# Replacements in an antibody Fv against a heavy metal transport/detoxification protein

The target is a heavy metal transport/detoxification protein from Bacillota: MLKKLSIEGMTCNHCVKRVENGLSELPGVKSVKVNLGSKSALVETEGEFDIQLLFNAVDEAGYDLTNVEVL

The starting Fv, with heavy (H:) and light (L:) chains each numbered sequentially: VH: QVQLQQSGPRLVRPSQTLSLTCAISGDSISSSNFIWSWIRQSPSRGLEWLGRTLYLGDWKDDYAVSVKSRITVNPDTSRNQFTLQLNSVTPEDTALYYCARTDIGGTDGPRTFDYWGQGTLVTVSS VL: QSALTQPASVSGSPGQSITISCTGTSSDIGGYDYVSWYQQHPDKAPKVLLYEVSKRPSGVSSRFSGSKSGNTASLTISGLQAEDQADYHCSSFSSEENYVFGGGTKLTVL

Here is the predicted structure of the unmutated complex.
């Protein structure tokens, strides 16, 4: 399942790496690409996936996940 | 300006493979901002989404259940194009075929088709 | 058969309002707010009118509005104009099929 994450607070490439690492470590996440310019991340999940894990991971990275959209 | 230009045969025999090409100008097919889809339209079934491909570290594909056993969507980054292959066609595959783009970061939401090819009417007949 | 049900045709006179329905299930329209509407003139590709139930892309007239209740989405066109004569398609996310479309509705402006 493919998801678009809208993320506020990312201002640099270090922000991108922190978010990518945090999301990539979640069980059930297969692929991650963060786009700083569009303030978003593209995430591929497998199976049944608890989207609260995405909110928690972005928050722990220091940023605000404001929306999750299924693609 | 983004343009999607379709090509391919317009007549295909039953049991053969339908093969269409969509060439892209104005964007890179391998940009992770875009999803590339094939959609067909027939009088009896209306619009049908067939499948898509996108680049996310590698090529990710997703196919409609109705055609999943027969379909392949192939990107070709060197030619900046993607193809539809639909195997074992029958007269029920006769349709107007479109390629289409989704801009994931676009202002029309990440699930709409903002650019379309010109359409290719493919007839499956003996 | 299309996954979403639309009336085959509707008609209205210039200046009137009309509504086109699009009915699905809890797996698509009922479960998600990812309903889109497309306008298609003869021999043209479809064009986005609405997305996410009621949002309008830049350049789309406010005469087009959308809503959803339960498993049914609606497109309302107010102040009908001759150029509104076209085919209209609804689409939705589906947890089972990803993209599903309605069968289309032919709008005739009388």
């Amino acid at each position: 399942m493919l998801k678009k994450l809208s993320i506020e607070g990312m201002t640099c490439n270090h922000c991108v790496k922190r978010v990518e690492n945090g999301l990539s470590e979640l069980p059930g996440v297969k692929s991650v690409k963060v786009n700083l310019g569009s303030k978003s991340a593209l995430v591929e999940t497998e199976g049944e996936f608890d989207i609260q894990l995405l909110f928690n991971a972005v928050d722990e990275a220091g940023y605000d996940l404001t929306n999750v959209e299924v693609l | 300006q983004v343009q999607l230009q379709q090509s391919g045969p317009r007549l295909v025999r039953p049991s053969q493979t339908l093969s269409l090409t969509c060439a892209i100008s104005g964007d890179s097919i391998s940009s992770s901002n875009f999803i590339w889809s094939w959609i067909r339209q027939s009088p009896s079934r209306g619009l049908e989404w067939l499948g898509r491909t996108l680049y996310l570290g590698d090529w990710k594909d997703d196919y409609a259940v109705s055609v999943k056993s027969r379909i392949t969507v192939n990107p070709d980054t060197s030619r900046n194009q993607f193809t539809l292959q639909l195997n074992s066609v029958t007269p029920e595959d006769t349709a107007l075929y479109y390629c289409a783009r989704t801009d994931i970061g676009g202002t029309d939401g990440p699930r709409t088709f903002d650019y379309w090819g010109q359409g290719t009417l493919v007839t499956v007949s003996s | 058969q299309s996954a979403l049900t639309q009336p085959a045709s509707v008609s209205g006179s210039p200046g009137q309002s009309i509504t086109i329905s699009c009915t699905g299930t809890s797996s698509d329209i009922g479960g998600y707010d990812y309903v889109s509407w497309y306008q298609q003139h003869p021999d043209k590709a479809p064009k986005v009118l609405l997305y996410e139930v009621s949002k309008r892309p830049s350049g789309v007239s406010s005469r087009f509005s959308g809503s959803k209740s339960g498993n049914t989405a609606s497109l309302t066109i107010s102040g009908l104009q001759a150029e509104d004569q076209a085919d209209y398609h609804c689409s939705s996310f589906s947890s089972e099929e990803n993209y599903v479309f309605g069968g289309g509705t032919k709008l005739t402006v009388l």

All structures and outcomes here are computed predictions, and none has been measured in an experiment.

## Step 1

H:Leu56 in CDR-H2 rests against target Ser31, Lys33 and Leu42. What does H:p.Leu56Asn do to the starting design, the first incumbent?

The replacement is predicted to be deleterious and is dropped. No reliable pose emerges, so the reason is an inference: a polar amide probably covers this strand surface less well than leucine.

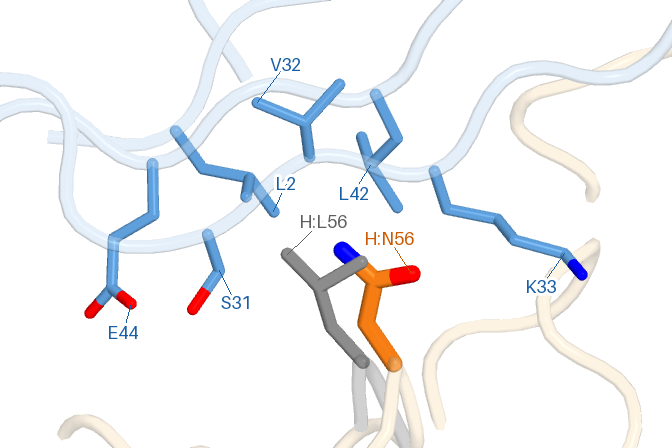
H:p.Leu56Asn laid onto the incumbent's pose, with the old side chain gray, the new one orange and target residues, including Ser31, Lys33 and Leu42, blue. Here and below, any dashes link polar atoms that lie close in one sampled model; some don't hold up in repeat predictions, and the text doesn't count them.

## Step 2

H:Lys60 in CDR-H2 hydrogen-bonds to target Ser31 and lies against target Glu44, forming a salt bridge. How does H:p.Lys60Arg compare?

It is predicted to be neutral, and lysine stays. Arginine keeps both the hydrogen bond and the salt bridge, while packing shifts around H:Leu56 and H:Pro110. Either positive side chain seems to suit this acidic partner.

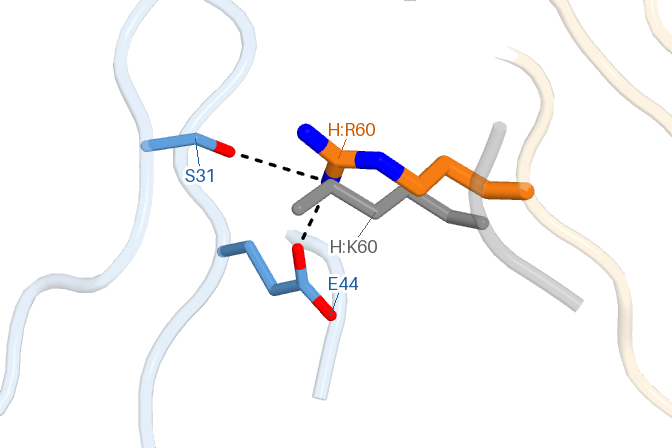
H:p.Lys60Arg beside target Ser31 and Glu44.

## Step 3

In CDR-H3, H:Pro110 touches target Lys4, Glu69 and Leu71. What follows from H:p.Pro110Asn?

A beneficial effect is predicted, making this variant the incumbent. Asparagine touches only target Leu71, and other contacts disappear, including the hydrogen bond from H:Asn33 to target Asn35. These losses do not explain the gain; perhaps the loop sits more comfortably without proline's rigid ring.

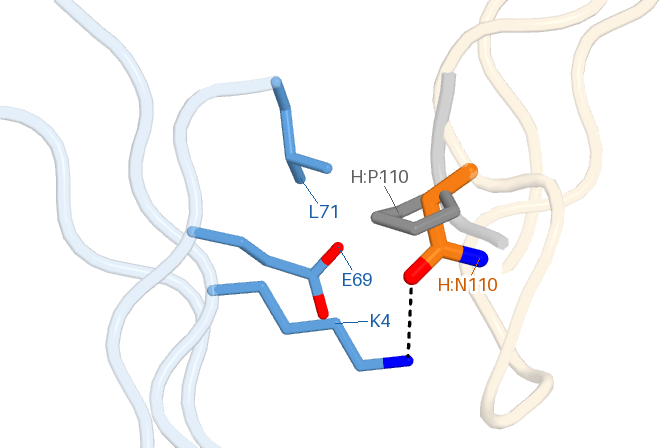
H:p.Pro110Asn with target Lys4, Glu69 and Leu71.

## Step 4

H:Asn110 now leans on target Leu71, which L:Asn98 in CDR-L3 only grazes. What is the effect of H:p.Asn110Val/L:p.Asn98Leu?

The pair is predicted to be beneficial, and both replacements are carried forward. H:Val110 packs against target Glu69 and Leu71, while L:Leu98 remains at the fringe of the latter. Nonpolar side chains may suit the surroundings of that target leucine, but neither replacement can be credited alone.

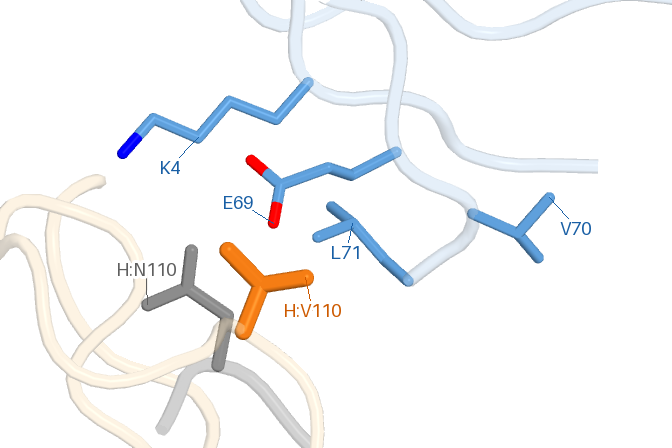
H:p.Asn110Val among target Lys4, Glu69, Val70 and Leu71.

## Step 5

H:Ser32 in CDR-H1 just brushes target Leu42. H:Ile104 in CDR-H3 packs against target Leu42 and Leu71, and its backbone hydrogen-bonds to target Lys4. How does H:p.Ser32Gly/H:p.Ile104Gln fare?

This combination is predicted to be strongly deleterious, so the incumbent stands. The complex cannot be modelled with confidence. Glutamine may be too polar for the two leucines and glycine may loosen CDR-H1, though their effects cannot be separated.

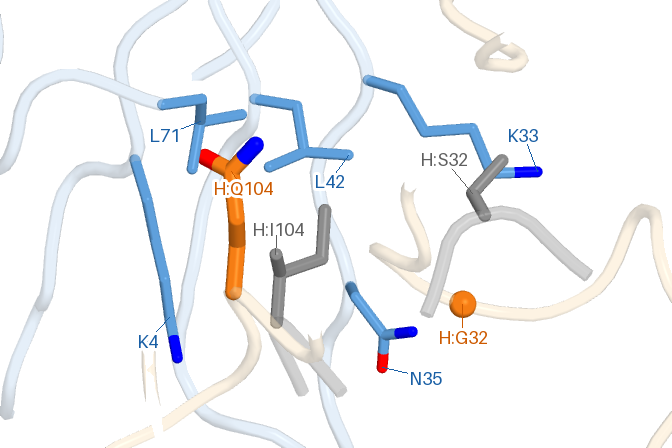
H:p.Ser32Gly/H:p.Ile104Gln laid onto the incumbent's pose, near target Lys4, Leu42 and Leu71.

## Step 6

H:Arg111 in CDR-H3 lies along target Val70 and Leu71 and hydrogen-bonds to the latter's backbone. What happens with H:p.Arg111Gln?

The predicted effect is strongly deleterious, and arginine is kept. Glutamine bonds to the backbone of target Val70 instead and loses the packing. Arginine's reach and charge probably suit Leu71, the last residue of the target chain.

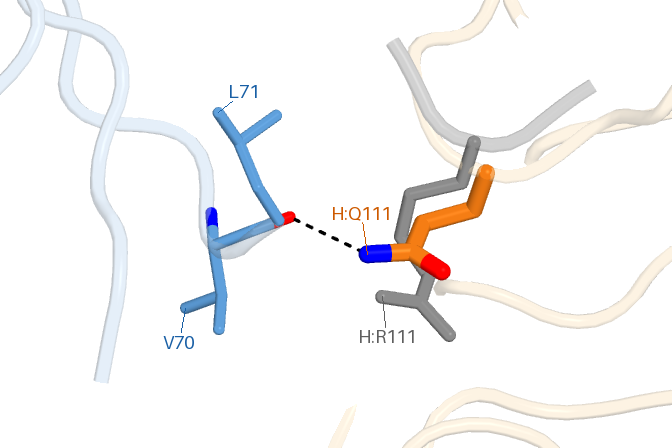
H:p.Arg111Gln next to target Val70 and Leu71.

## Step 7

H:Val110 sits against target Glu69 and Leu71. What comes of adding a positive charge through H:p.Val110Arg?

This is predicted to be deleterious, so valine remains. Arginine forms a salt bridge with target Glu69, but it also presses against the positive target Lys4 and leaves target Leu71. Repulsion and lost nonpolar contact plausibly outweigh the new ion pair.

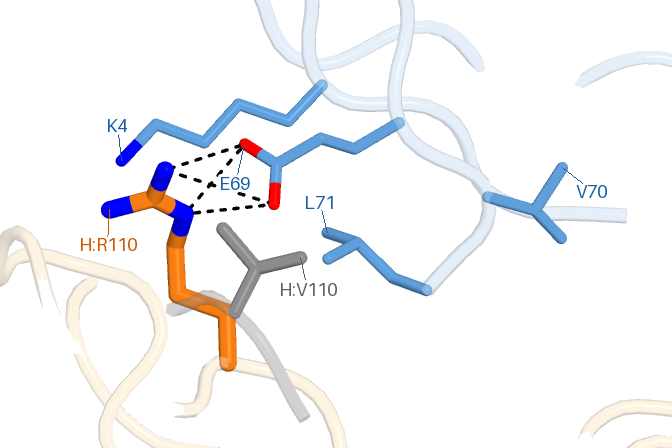
H:p.Val110Arg with target Lys4, Glu69, Val70 and Leu71.

## Step 8

H:Gly105 in CDR-H3 makes only glancing contact with target Lys4 and Ser38. How does the design respond to H:p.Gly105Val?

The replacement is predicted to be neutral and is not adopted. Valine hardly reaches the same two residues, suggesting that there is room for a side chain here but little for it to grip.

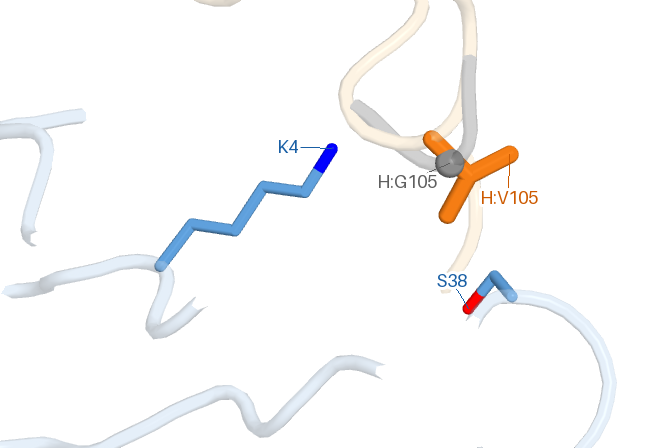
H:p.Gly105Val near target Lys4 and Ser38.

## Step 9

H:Arg52 in CDR-H2 hydrogen-bonds to the backbone of target Leu71. What does H:p.Arg52Trp bring?

Tryptophan is predicted to be strongly deleterious, leaving the incumbent in place. Its pose is too uncertain to assign contacts. A bulky, rigid ring probably cannot present a hydrogen-bond donor where the flexible arginine does.

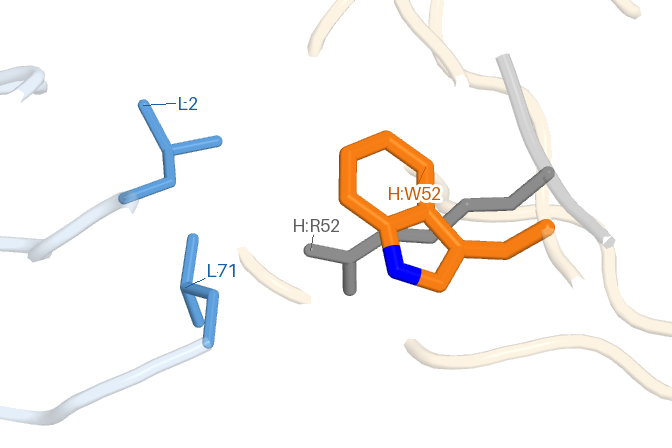
H:p.Arg52Trp with target Leu2 and Leu71.

## Step 10

Tyrosine offers a smaller ring and a hydroxyl. With H:Arg52 still bonded to the backbone of target Leu71, how does H:p.Arg52Tyr perform?

It too is predicted to be strongly deleterious, and arginine stays. Again there is no dependable pose. The two aromatic variants suggest that being able to hydrogen-bond is insufficient here without arginine's shape or charge.

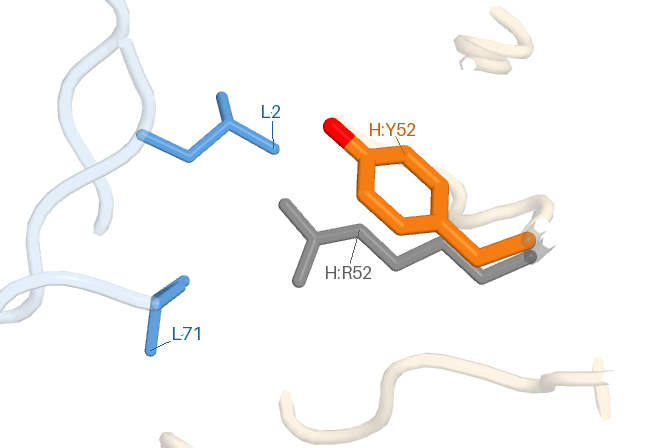
H:p.Arg52Tyr laid onto the incumbent's pose, beside target Leu2 and Leu71.

## Step 11

H:Ser32 scarcely reaches target Leu42. What is the result of H:p.Ser32Leu?

Leucine is predicted to be beneficial and becomes part of the incumbent. It packs against target Lys33 and Asn35, while H:Lys60 loses its packing with target Glu44 but keeps the salt bridge. The larger side chain likely helps by covering strand surface beyond serine's reach; even a lysine offers a hydrocarbon stem to lean on.

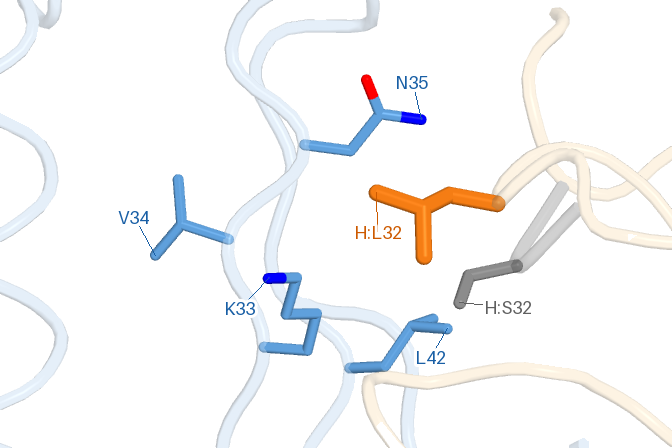
H:p.Ser32Leu alongside target Lys33, Val34, Asn35 and Leu42.

## Step 12

L:Leu98 has only marginal contact with target Leu71. What happens when L:p.Leu98Gly removes its side chain?

A strongly deleterious effect is predicted, so leucine is retained. Glycine makes no lasting contact with the target. L:Phe93 now touches target Leu71, but H:Arg111 loses its hydrogen bond to that residue's backbone. Leucine may brace its neighbours, or glycine may make CDR-L3 too flexible.

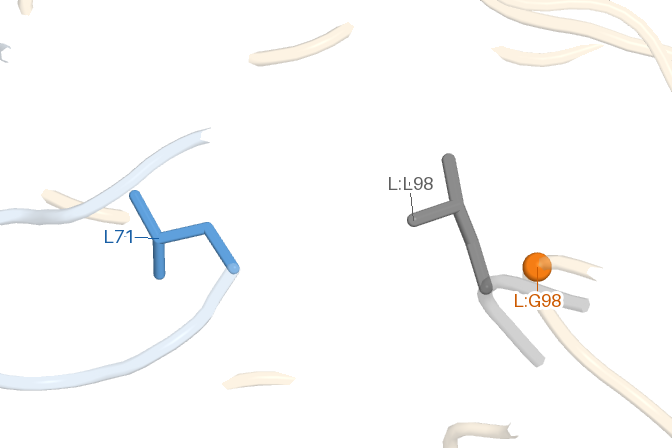
L:p.Leu98Gly near target Leu71.

## Step 13

With H:Leu32 in place, H:Arg52 still bonds to the backbone of target Leu71. How does H:p.Arg52Trp fare in this background?

Once more it is predicted to be strongly deleterious and is set aside. Tryptophan finds no consistent target contact, and H:Arg111 also loses its bond to target Leu71. The two arginines may therefore hold the chain end cooperatively.

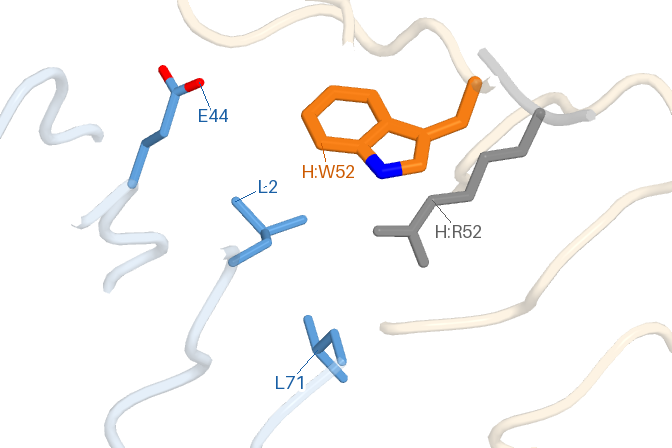
H:p.Arg52Trp with target Leu2, Glu44 and Leu71.

## Step 14

L:Phe93 in CDR-L3 rests on target Met1 and Val70. What does the added hydroxyl of L:p.Phe93Tyr do?

Its effect is predicted to be neutral, and the incumbent keeps phenylalanine. Tyrosine retains target Val70 but not Met1, while H:Lys60 regains packing with target Glu44. An aromatic ring against the valine appears to serve either way.

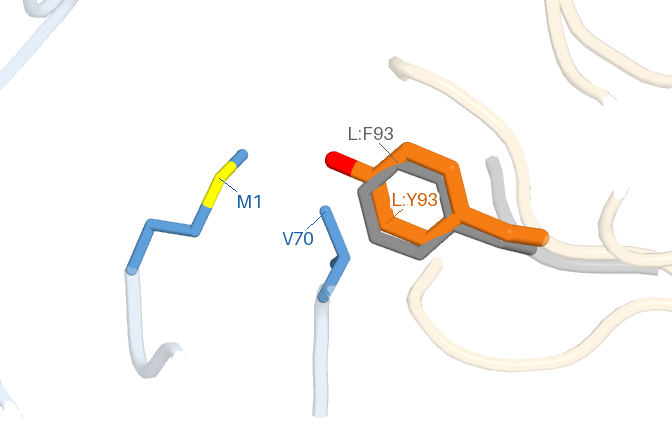
L:p.Phe93Tyr beside target Met1 and Val70.

## Step 15

H:Lys60 forms a salt bridge with target Glu44, and H:Val110 touches target Glu69 and Leu71. Where does H:p.Lys60Leu/H:p.Val110Tyr lead?

Together the replacements are predicted to be deleterious, and neither is kept. H:Leu60 touches target Glu44 without pairing its charge. H:Tyr110 keeps valine's partners and adds packing and a hydrogen bond with target Lys4. However, H:Arg111 shifts its backbone bond from target Leu71 to Val70, and L:Tyr34 lets go of that valine. The lost salt bridge, the rearranged chain end or both could be responsible.

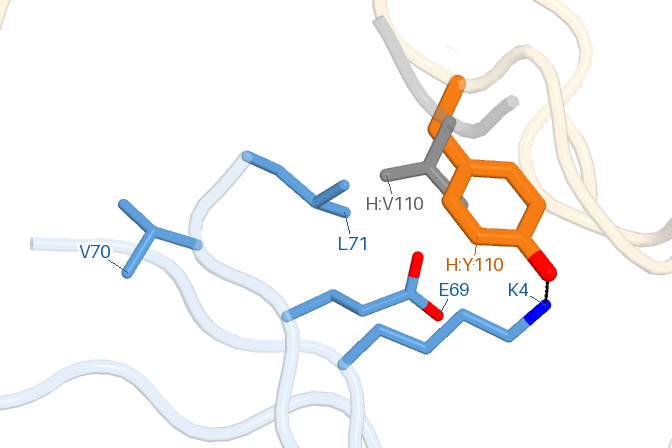
H:p.Val110Tyr among target Lys4, Glu69, Val70 and Leu71.

## Step 16

H:Ile104 contacts target Leu42 and Leu71, with its backbone bonded to target Lys4. What is the outcome of H:p.Ile104Glu?

Glutamate is predicted to be strongly deleterious, so isoleucine remains. No trustworthy pose is obtained. Despite the nearby lysine, placing a charge against two leucines is probably costly, consistent with the glutamine-containing variant in step 5.

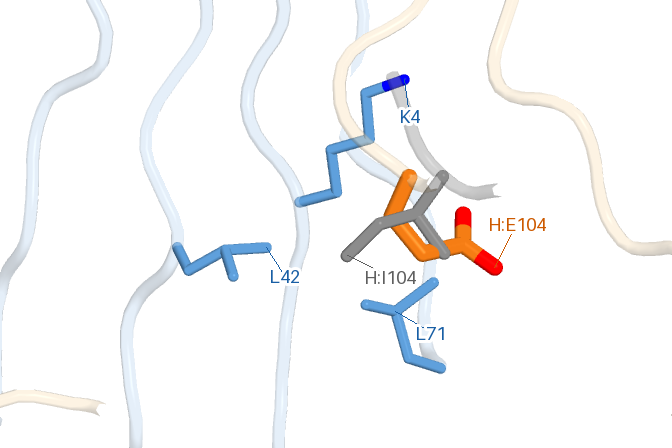
H:p.Ile104Glu laid onto the incumbent's pose, with target Lys4, Leu42 and Leu71.

## Step 17

In CDR-H2, H:Leu54 packs against target Leu2 while H:Lys60 pairs with target Glu44. How does H:p.Leu54Trp/H:p.Lys60Ser compare?

The pair is predicted to be strongly deleterious, and the incumbent holds. Tryptophan touches target Leu2 and Glu44, and serine trades the salt bridge for a hydrogen bond. H:Leu56 gains contacts with target Ser31, but H:Leu32 and H:Asn33 lose target Asn35, and H:Val110 loses target Glu69. Added bulk may shift the binder, though the missing charge could matter as much.

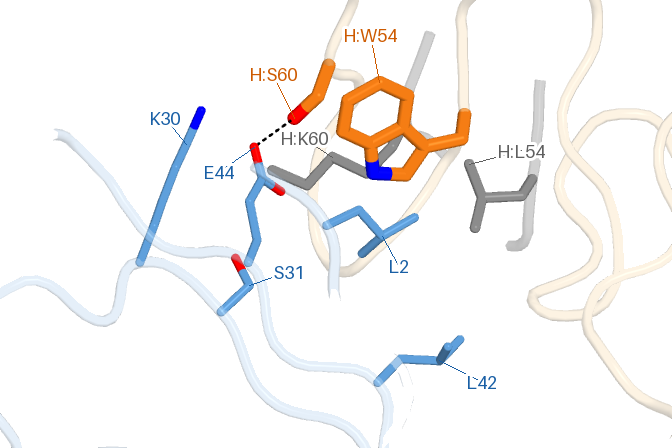
H:p.Leu54Trp/H:p.Lys60Ser near target Leu2, Ser31 and Glu44.

## What the target wants from a binder

The best design is the incumbent from step 11, carrying H:p.Ser32Leu/H:p.Pro110Val/L:p.Asn98Leu. Together these replacements are predicted to be strongly beneficial relative to the start, and the interface is modelled with confidence.

Its sequence: VH: QVQLQQSGPRLVRPSQTLSLTCAISGDSISSLNFIWSWIRQSPSRGLEWLGRTLYLGDWKDDYAVSVKSRITVNPDTSRNQFTLQLNSVTPEDTALYYCARTDIGGTDGVRTFDYWGQGTLVTVSS VL: QSALTQPASVSGSPGQSITISCTGTSSDIGGYDYVSWYQQHPDKAPKVLLYEVSKRPSGVSSRFSGSKSGNTASLTISGLQAEDQADYHCSSFSSEELYVFGGGTKLTVL

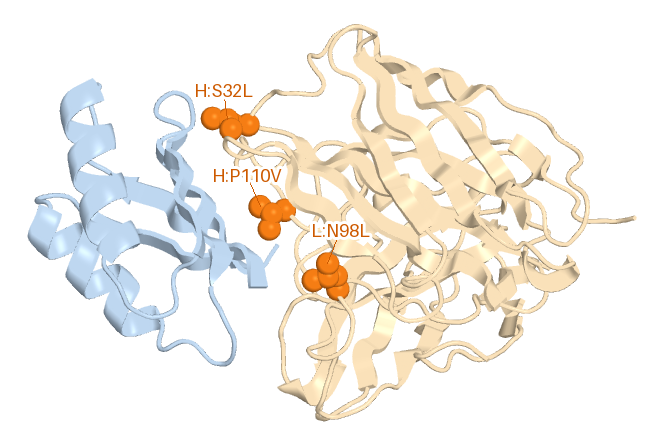
The whole final complex, with the target pale blue, the binder pale orange and side chains that differ from the start as orange spheres.

The predictions favor a close hold on the target's chain end. H:Arg52 and H:Arg111 both hydrogen-bond to the backbone of target Leu71, while the nonpolar H:Ile35, H:Ile104 and H:Val110 pack around that residue. L:Tyr34 and an aromatic ring at L:93 engage target Val70, and L:Leu98 seems to give indirect support.

Along the target's strands, they favor leucine at H:32, against target Lys33 and Asn35, and at H:56, against target Leu2 and Lys33. Lysine or arginine at H:60 pairs with target Glu44. H:Leu54 covers target Leu2, although its contribution is never isolated.

The predictions disfavor aromatic rings at H:52, glutamine at H:111, asparagine at H:56, glutamate and possibly other polar residues at H:104, arginine at H:110 beside target Lys4, and glycine at L:98. A new salt bridge or hydrogen bond appears to be a poor trade when it disturbs the contacts with target Leu71.